The binder, an antibody Fv, covers a surface of a DUF806 family protein from Bacillota that is assembled from helices, strands and loops. A loop tyrosine and a helical valine offer nonpolar contact next to two glutamates, and much of the remaining surface is polar or charged.

Target sequence: MNEYDVFGFLNSDEINNYMNEIRGNEIDVPQIYTGTPDQGFIQNKNAPWIRITAIPGDEVTYADDKRLIEYPRVQIDFWILNYKVEELLKLEQMIYDKMFAHGFERYYKNHNRDVDMTDLQMVQGNFEYQGFSLNED

Starting design: VH: QVQLVQSGAEVKKPGSSVKVSCKASGYTSKALVIHWVRQAPGQGLEWIGYIIPLMGETEYNQKFKDKATITADESTNTAYMELSSLRSEDTAVYYCARGYKGLDYWGQGTLVTVSS VL: DIQMTQSPSTLSASVGDRVTITCSASSSINNVHWYQQKPGKAPKLLIYTTSKLQSGVPARFSGSGSGTEFTLTISSLQPDDFATYYCHQDNYLPLTFGQGTKVEVK

Backbone model:
Amino acid sequence: MNEYDVFGFLNSDEINNYMNEIRGNEIDVPQIYTGTPDQGFIQNKNAPWIRITAIPGDEVTYADDKRLIEYPRVQIDFWILNYKVEELLKLEQMIYDKMFAHGFERYYKNHNRDVDMTDLQMVQGNFEYQGFSLNED
Amino acid sequence: QVQLVQSGAEVKKPGSSVKVSCKASGYTSKALVIHWVRQAPGQGLEWIGYIIPLMGETEYNQKFKDKATITADESTNTAYMELSSLRSEDTAVYYCARGYKGLDYWGQGTLVTVSS
Amino acid sequence: DIQMTQSPSTLSASVGDRVTITCSASSSINNVHWYQQKPGKAPKLLIYTTSKLQSGVPARFSGSGSGTEFTLTISSLQPDDFATYYCHQDNYLPLTFGQGTKVEVK
């Protein structure tokens, strides 16, 4: 599981259509990023959008000095206008539900006013994949 | 079915303050956002600011930052706006409104008259 | 700040007329909301997100536009429609309204 697999989970009609509903407009550019959006995209009128960031680190279970289970972690952020509170809560839950359905558990969530874009909330969720042990008995 | 009921009209002297209340009823959502808007006599609408009681967050139009203080009591679903150091130019009708896909429900308005 | 400029400021019309009010934004925005206000009353939301009718609003009201230019149209003016109309943007803080358009009896 990596950030591109997570992109596949989140890039659904359900989530994309809801983001367009919140925005009040369909847009011709990506709404979900695995990197830095283009300079001109980061504007209030384009909110919401989602960013997926792989979290470095090696959460694995070992047996006989071999890696058996990887527990990849990802950070999923979205930006939304400060006063769209019901929409914030619903989009956060939709992201959680998609991640949970694909074996991820959320171990951290937060939302704060964005330092640079003070009209927006940055809504953060950190997720860890719940791997299974592969024992070669 | 959502109703916003504001406190009654106020007549104030210059230099005093006033606190207007806005009680939301018929409302079951945890995601209340209350905006304040003013309308001077014969004039248009001006946005003052909002409060999100659940998040404890406020935002102000810079024009009113030193004039208005917006607070809320989440337990009673009531927002408040206090206007300080009143001047005759502050004479206006002050509205509260719920923010959800525009300003979809408005209070009846509170006339604040400042006269010497 | 996004300045919203309505045109015309005052419009004289007769029952049955098609009425069009325009709203110009000083820079590109996603959408506007439209309000109707009668004397002594609070504003009432008519159209949200540029083109979506609020519940209970007659179908003769419609909205359109994008970028910097938005319109409110009343297809056949009724006696209840003589009022002042405001556009409103909520993409950028501070939230801003147009100066209003008064629709009055010709």

All structures and binding effects described here are computed predictions, not experimental observations. The prefixes H: and L: mark the binder's heavy and light chains, and unprefixed residues belong to the target. Numbering is sequential along each chain and follows no antibody scheme.

At the start, H:Val33, H:Tyr50 and L:Asp90 surround Tyr83, while H:Ala31, H:Val33 and H:Ile52 meet Val85. CDR-H2 forms salt bridges with Arg113, CDR-H3 reaches Glu21, Glu86 and Glu87, and the light chain covers Arg23 to Asn25 and Gln43 to Lys45. Each mutant is made from, and compared with, the working design, meaning the best one so far.

## Mutant 1: H:Y100K and L:D90W

Due to H:Y100K and L:D90W, the predicted interaction is severely undermined. Beforehand, H:Tyr100 in CDR-H3 rests against Glu86 and Glu87, and L:Asp90 in CDR-L3 hydrogen-bonds to Tyr83 through both backbone and side chain. The mutant cannot be placed reliably on the target, so its contacts are unknown. Both changes are discarded.

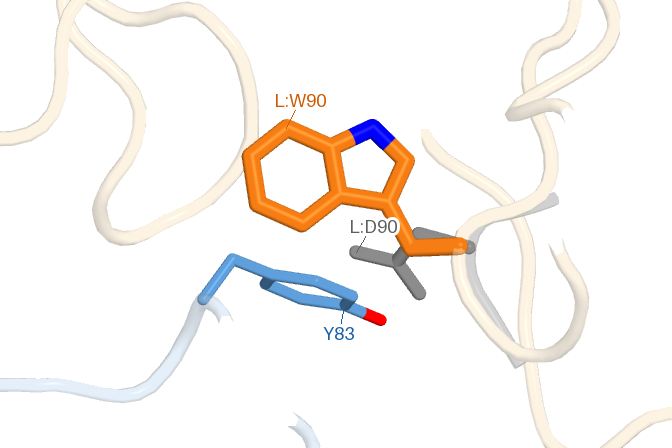
L:D90W beside Tyr83, with the old side chain in gray, the new one in orange and the target in blue. Dashes in these pictures mark polar contacts in a single prediction; some don't hold up in repeat predictions, and the text doesn't count them.

## Mutant 2: H:I52V and H:Y100G

With H:I52V and H:Y100G, the binder is expected to rank alongside the working design, which is retained. H:Val52 in CDR-H2 preserves the contact with Val85, whereas H:Gly100 only grazes Lys84 and Glu87. Either glycine is tolerated despite the lost ring, or the two changes offset each other.

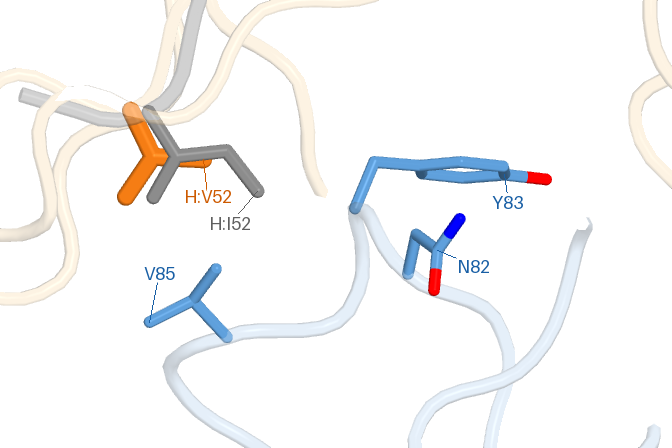
H:I52V with Asn82, Tyr83 and Val85.

## Mutant 3: H:Y100V

The change under evaluation is H:Y100V, and the result is a looser predicted binder than the working design. Valine scarcely reaches Glu86 and Glu87, against which the tyrosine lies. Lost packing may contribute, although the glycine-bearing mutant suggests that size is not the whole explanation. Tyrosine stays.

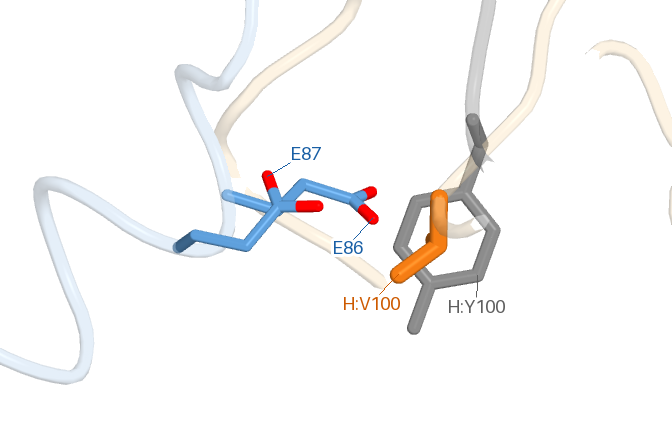
H:Y100V with Glu86 and Glu87.

## Mutant 4: H:K30R and L:D90S

In the variant carrying H:K30R and L:D90S, modelled recognition of the target is far poorer than in the working design. H:Lys30 in CDR-H1 has no stable target contact, so suspicion falls on the replacement of L:Asp90 beside Tyr83. However, no trustworthy pose emerges and the changes are not tested separately. Neither is kept.

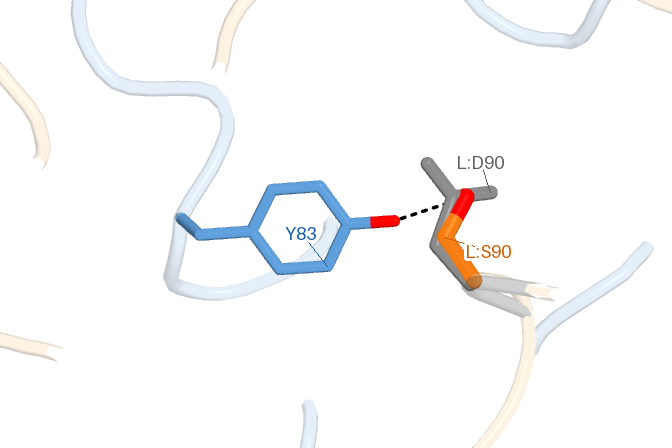
L:D90S beside Tyr83.

## Mutant 5: L:S51N

For L:S51N, the prediction amounts to a neutral change. Neither serine nor asparagine at this CDR-L2 position engages the target consistently, which probably explains the indifference. The change is not carried forward.

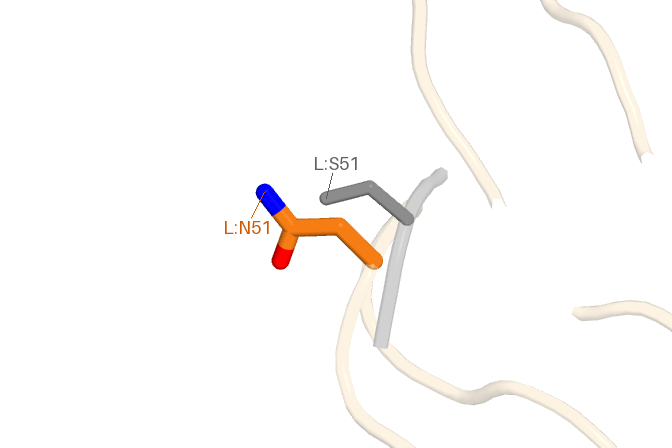
L:S51N, with no target residue near enough to be drawn.

## Mutant 6: H:S29R

After H:S29R, the computed interaction is essentially undisturbed. H:Ser29 in CDR-H1 hydrogen-bonds to Glu86, while arginine finds no lasting partner despite its complementary charge. That hydrogen bond appears to contribute little, and the working design stays as it is.

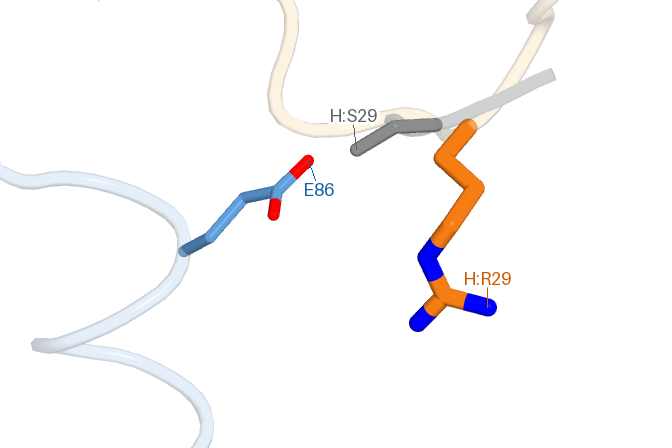
H:S29R near Glu86.

## Mutant 7: L:N31D

With L:N31D, the binder is predicted to rank above the working design. In CDR-L1, L:Asn31 hydrogen-bonds to the backbone of Arg23. Aspartate gives up that bond and settles against Gly24, while neighboring L:Asn30 gains packing with Arg23. The loop may fit more closely, and a negative charge may suit the vicinity of an arginine, although no salt bridge appears. This mutant becomes the working design.

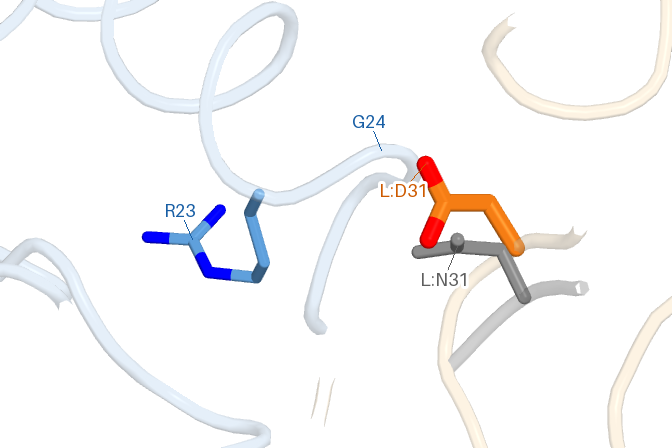
L:N31D with Arg23 and Gly24.

## Mutant 8: L:I29L and L:D90E

Here L:I29L and L:D90E are evaluated together, and the modelled binding is looser than that of the working design. L:Glu90 retains the backbone hydrogen bond and packing with Tyr83, and neither L:Ile29 nor L:Leu29 in CDR-L1 makes a persistent target contact. The contacts do not explain the loss, and the pair is set aside.

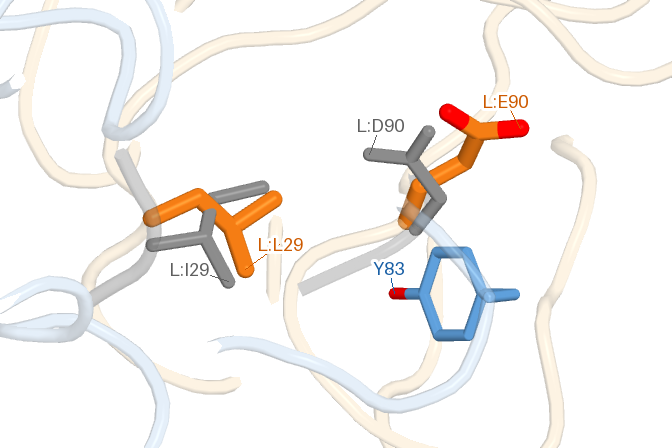
L:D90E and L:I29L, shown with Tyr83.

## Mutant 9: L:L93Y

In the L:L93Y variant, predicted recognition is much poorer than in the working design. Tyrosine at this CDR-L3 position lies against Tyr83 and Asp119, as leucine does. Nearby, L:Asp90 gains a hydrogen bond to Tyr83, but L:Leu95 loses contact with that residue. The larger ring may disturb the fit around Tyr83, and leucine is retained.

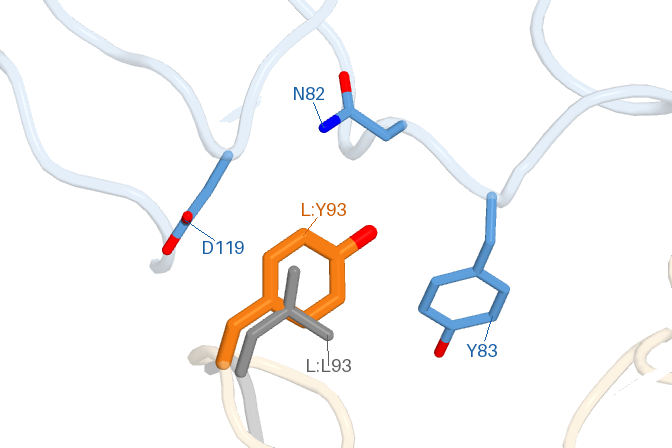
L:L93Y with Asn82, Tyr83 and Asp119.

## Mutant 10: H:Y100K

For H:Y100K alone, the computed result is a large setback. Lysine forms a salt bridge with Glu86 but abandons Glu87. Elsewhere, H:Met55 gains contact with Val85 and L:Asp90 a hydrogen bond to Tyr83, while L:Asn30 loses its hydrogen bond to Asn25 and L:Leu95 its contact with Tyr83. A flexible charge pair apparently cannot replace what tyrosine provides, and the change is dropped.

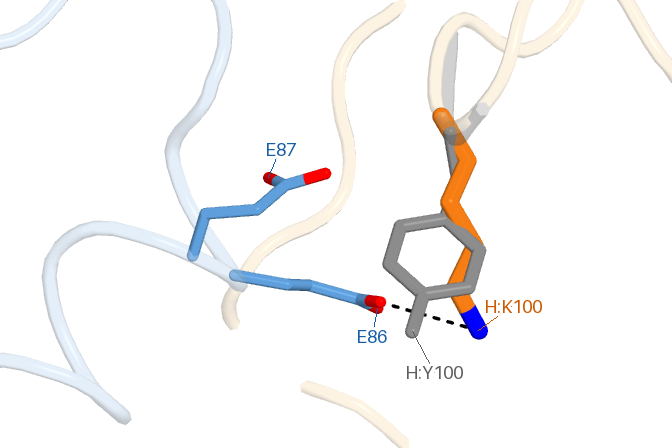
H:Y100K with Glu86 and Glu87.

## Mutant 11: H:V33I

Due to H:V33I, the modelled interaction is greatly weakened. H:Val33 in CDR-H1 touches both Tyr83 and Val85, and a site shared between them may have no room for an extra methylene group. This remains an inference, because the mutant yields no dependable pose. Valine stays.

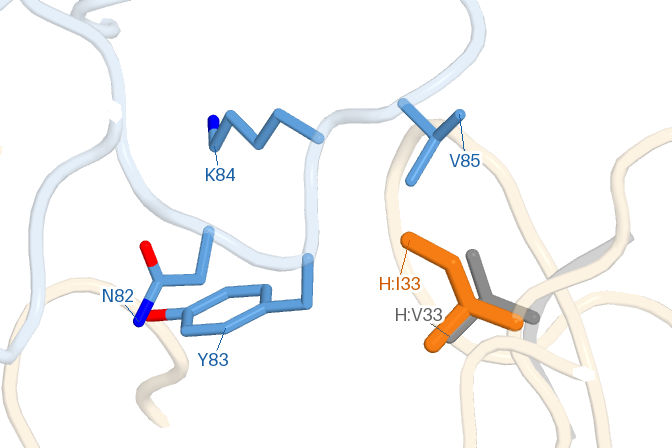
H:V33I laid onto the earlier design's pose, with Asn82, Tyr83, Lys84 and Val85.

## Mutant 12: H:Y100F

With H:Y100F, the binder is expected to rank far below the working design. Phenylalanine lacks only the hydroxyl, and it keeps the contact with Glu86 while losing that with Glu87. The polar tip may help seat the ring beside these acidic residues, though no hydrogen bond from it to the target is seen. The change is rejected.

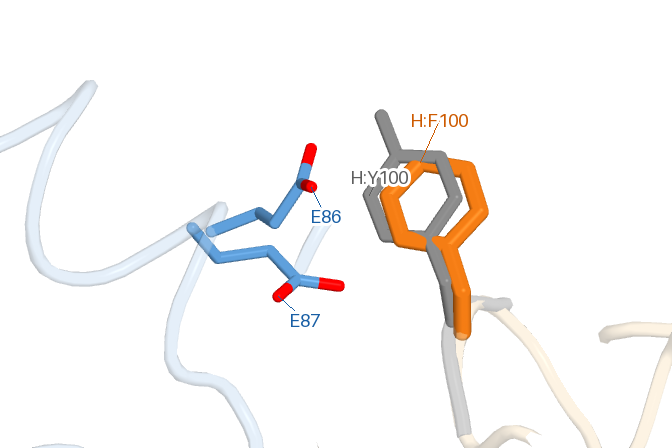
H:Y100F with Glu86 and Glu87.

## Mutant 13: L:D90E and L:N91L

The pair under evaluation is L:D90E and L:N91L, and the result is a tighter predicted binder than the working design. L:Glu90 maintains the contacts with Tyr83. L:Leu91 keeps the backbone hydrogen bond to Asn44 and adds packing against Asn44 and Lys45, plausibly using the lysine's nonpolar stem. H:Met55 also gains contact with Val85 and L:Ser28 a hydrogen bond to Lys45, while L:Leu95 leaves Tyr83. Both changes enter the working design.

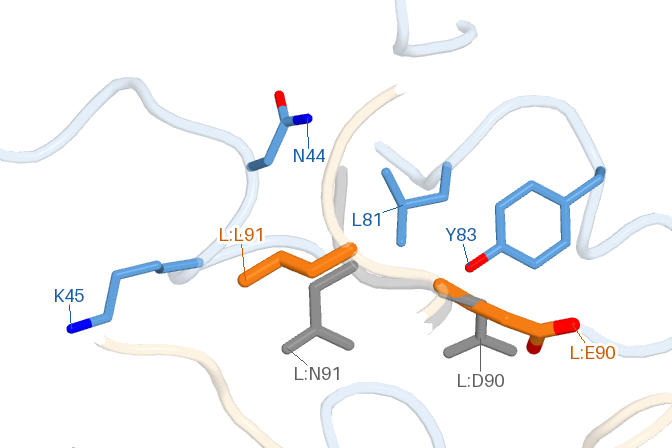
L:N91L and L:D90E with Asn44, Lys45, Leu81 and Tyr83.

## Mutant 14: L:E90D

In the L:E90D revertant, computed recognition is poorer than in the working design. Aspartate makes the same kinds of contact with Tyr83, but L:Thr49 in CDR-L2 loses touch with Gly24. Glutamate is kept, since it contributes in its own right when L:Leu91 is present. Its earlier poor showing may reflect L:I29L or the absence of L:Leu91.

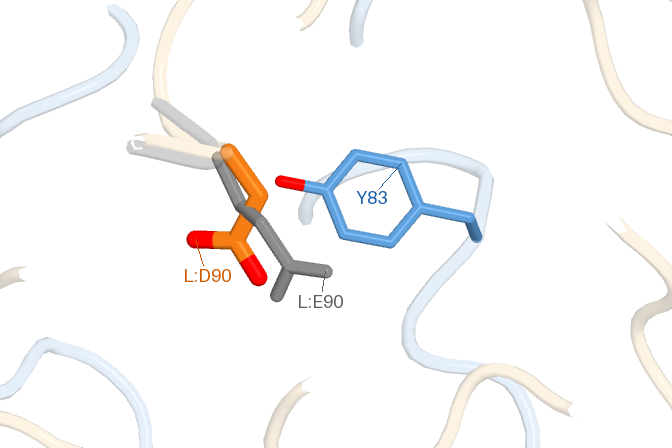
L:E90D beside Tyr83.

## Mutant 15: H:Y100E and L:L93I

Taken together, H:Y100E and L:L93I are a predicted setback. L:Ile93 meets Asp119 more fully than leucine now does, but H:Glu100, while touching Glu86, brings a negative charge close to Glu87. The contact between L:Thr49 and Gly24 also disappears. Repulsion is a plausible cause, although the pair does not isolate it. Neither change is adopted.

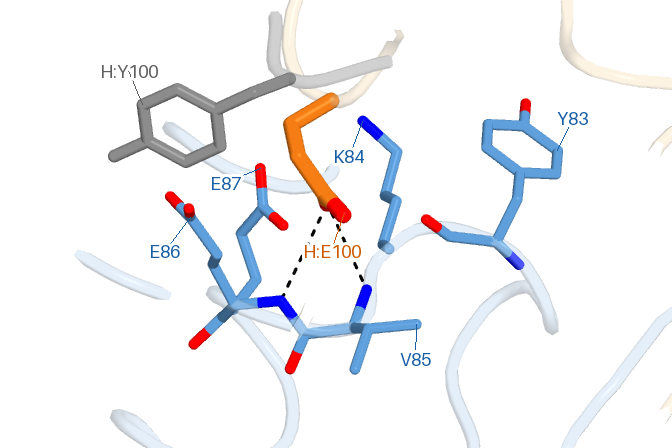
H:Y100E with the target segment from Tyr83 to Glu87.

## Mutant 16: L:E90I

Owing to L:E90I, the predicted interaction is sharply undermined. The backbone hydrogen bond and packing with Tyr83 persist, but H:Tyr100 loses contact with Glu87. A branched, nonpolar side chain may shift how the two chains sit on the target. Glutamate remains.

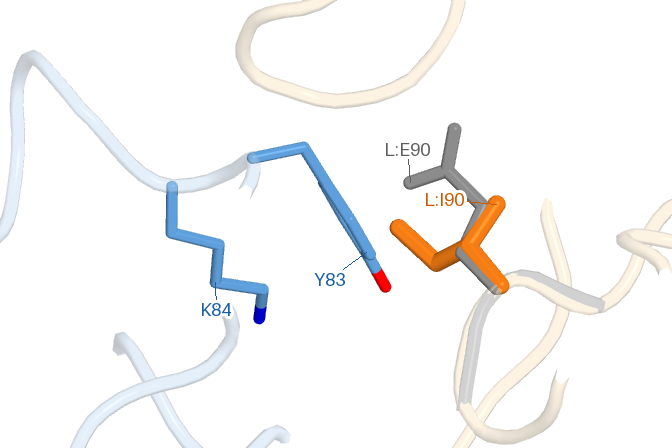
L:E90I with Tyr83 and Lys84.

## Mutant 17: L:L95F

With L:L95F, the binder is expected to rank above the working design. L:Leu95 in CDR-L3 no longer contacts the target consistently, whereas phenylalanine reaches Tyr83. The larger aromatic side chain probably fills space beside that ring, and the change is kept.

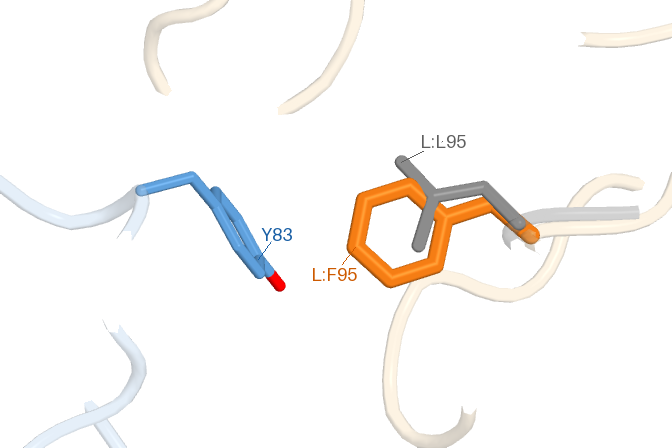
L:L95F beside Tyr83.

## The resulting design and the target's preferences

The best design overall is mutant 17, which combines L:N31D, L:D90E, L:N91L and L:L95F with an unchanged heavy chain. Its predicted binding ranks far above that of the start, and its interface is modelled with confidence.

Final design: VH: QVQLVQSGAEVKKPGSSVKVSCKASGYTSKALVIHWVRQAPGQGLEWIGYIIPLMGETEYNQKFKDKATITADESTNTAYMELSSLRSEDTAVYYCARGYKGLDYWGQGTLVTVSS VL: DIQMTQSPSTLSASVGDRVTITCSASSSINDVHWYQQKPGKAPKLLIYTTSKLQSGVPARFSGSGSGTEFTLTISSLQPDDFATYYCHQELYLPFTFGQGTKVEVK

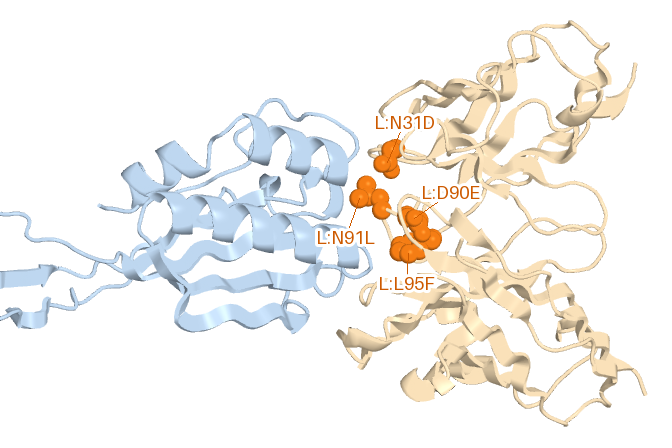
The final complex, with the target in pale blue, the binder in pale orange and the side chains that differ from the start as orange spheres.

The predictions favor a binder that encloses Tyr83 with H:Val33, H:Tyr50, L:Glu90 and an aromatic L:Phe95, and covers Val85 with nonpolar heavy-chain residues. They also favor L:Asp31 beside Arg23 and Gly24, and the pairing of L:Glu90 with a nonpolar L:Leu91 against Asn44 and Lys45. Across Glu86 and Glu87, H:Tyr100 is preferred to every replacement tested alone, although glycine is tolerated together with H:I52V. Salt bridges from H:Glu57 and H:Glu59 to Arg113, and from H:Lys101 to Glu21, persist but are untested.

The predictions disfavor added bulk at H:Val33, tyrosine in place of L:Leu93, and isoleucine or the shorter aspartate in place of L:Glu90. They also give no support for matching Glu86 by charge alone, since arginine replacing H:Ser29 brings no gain and lysine replacing H:Tyr100 is costly even with its salt bridge formed.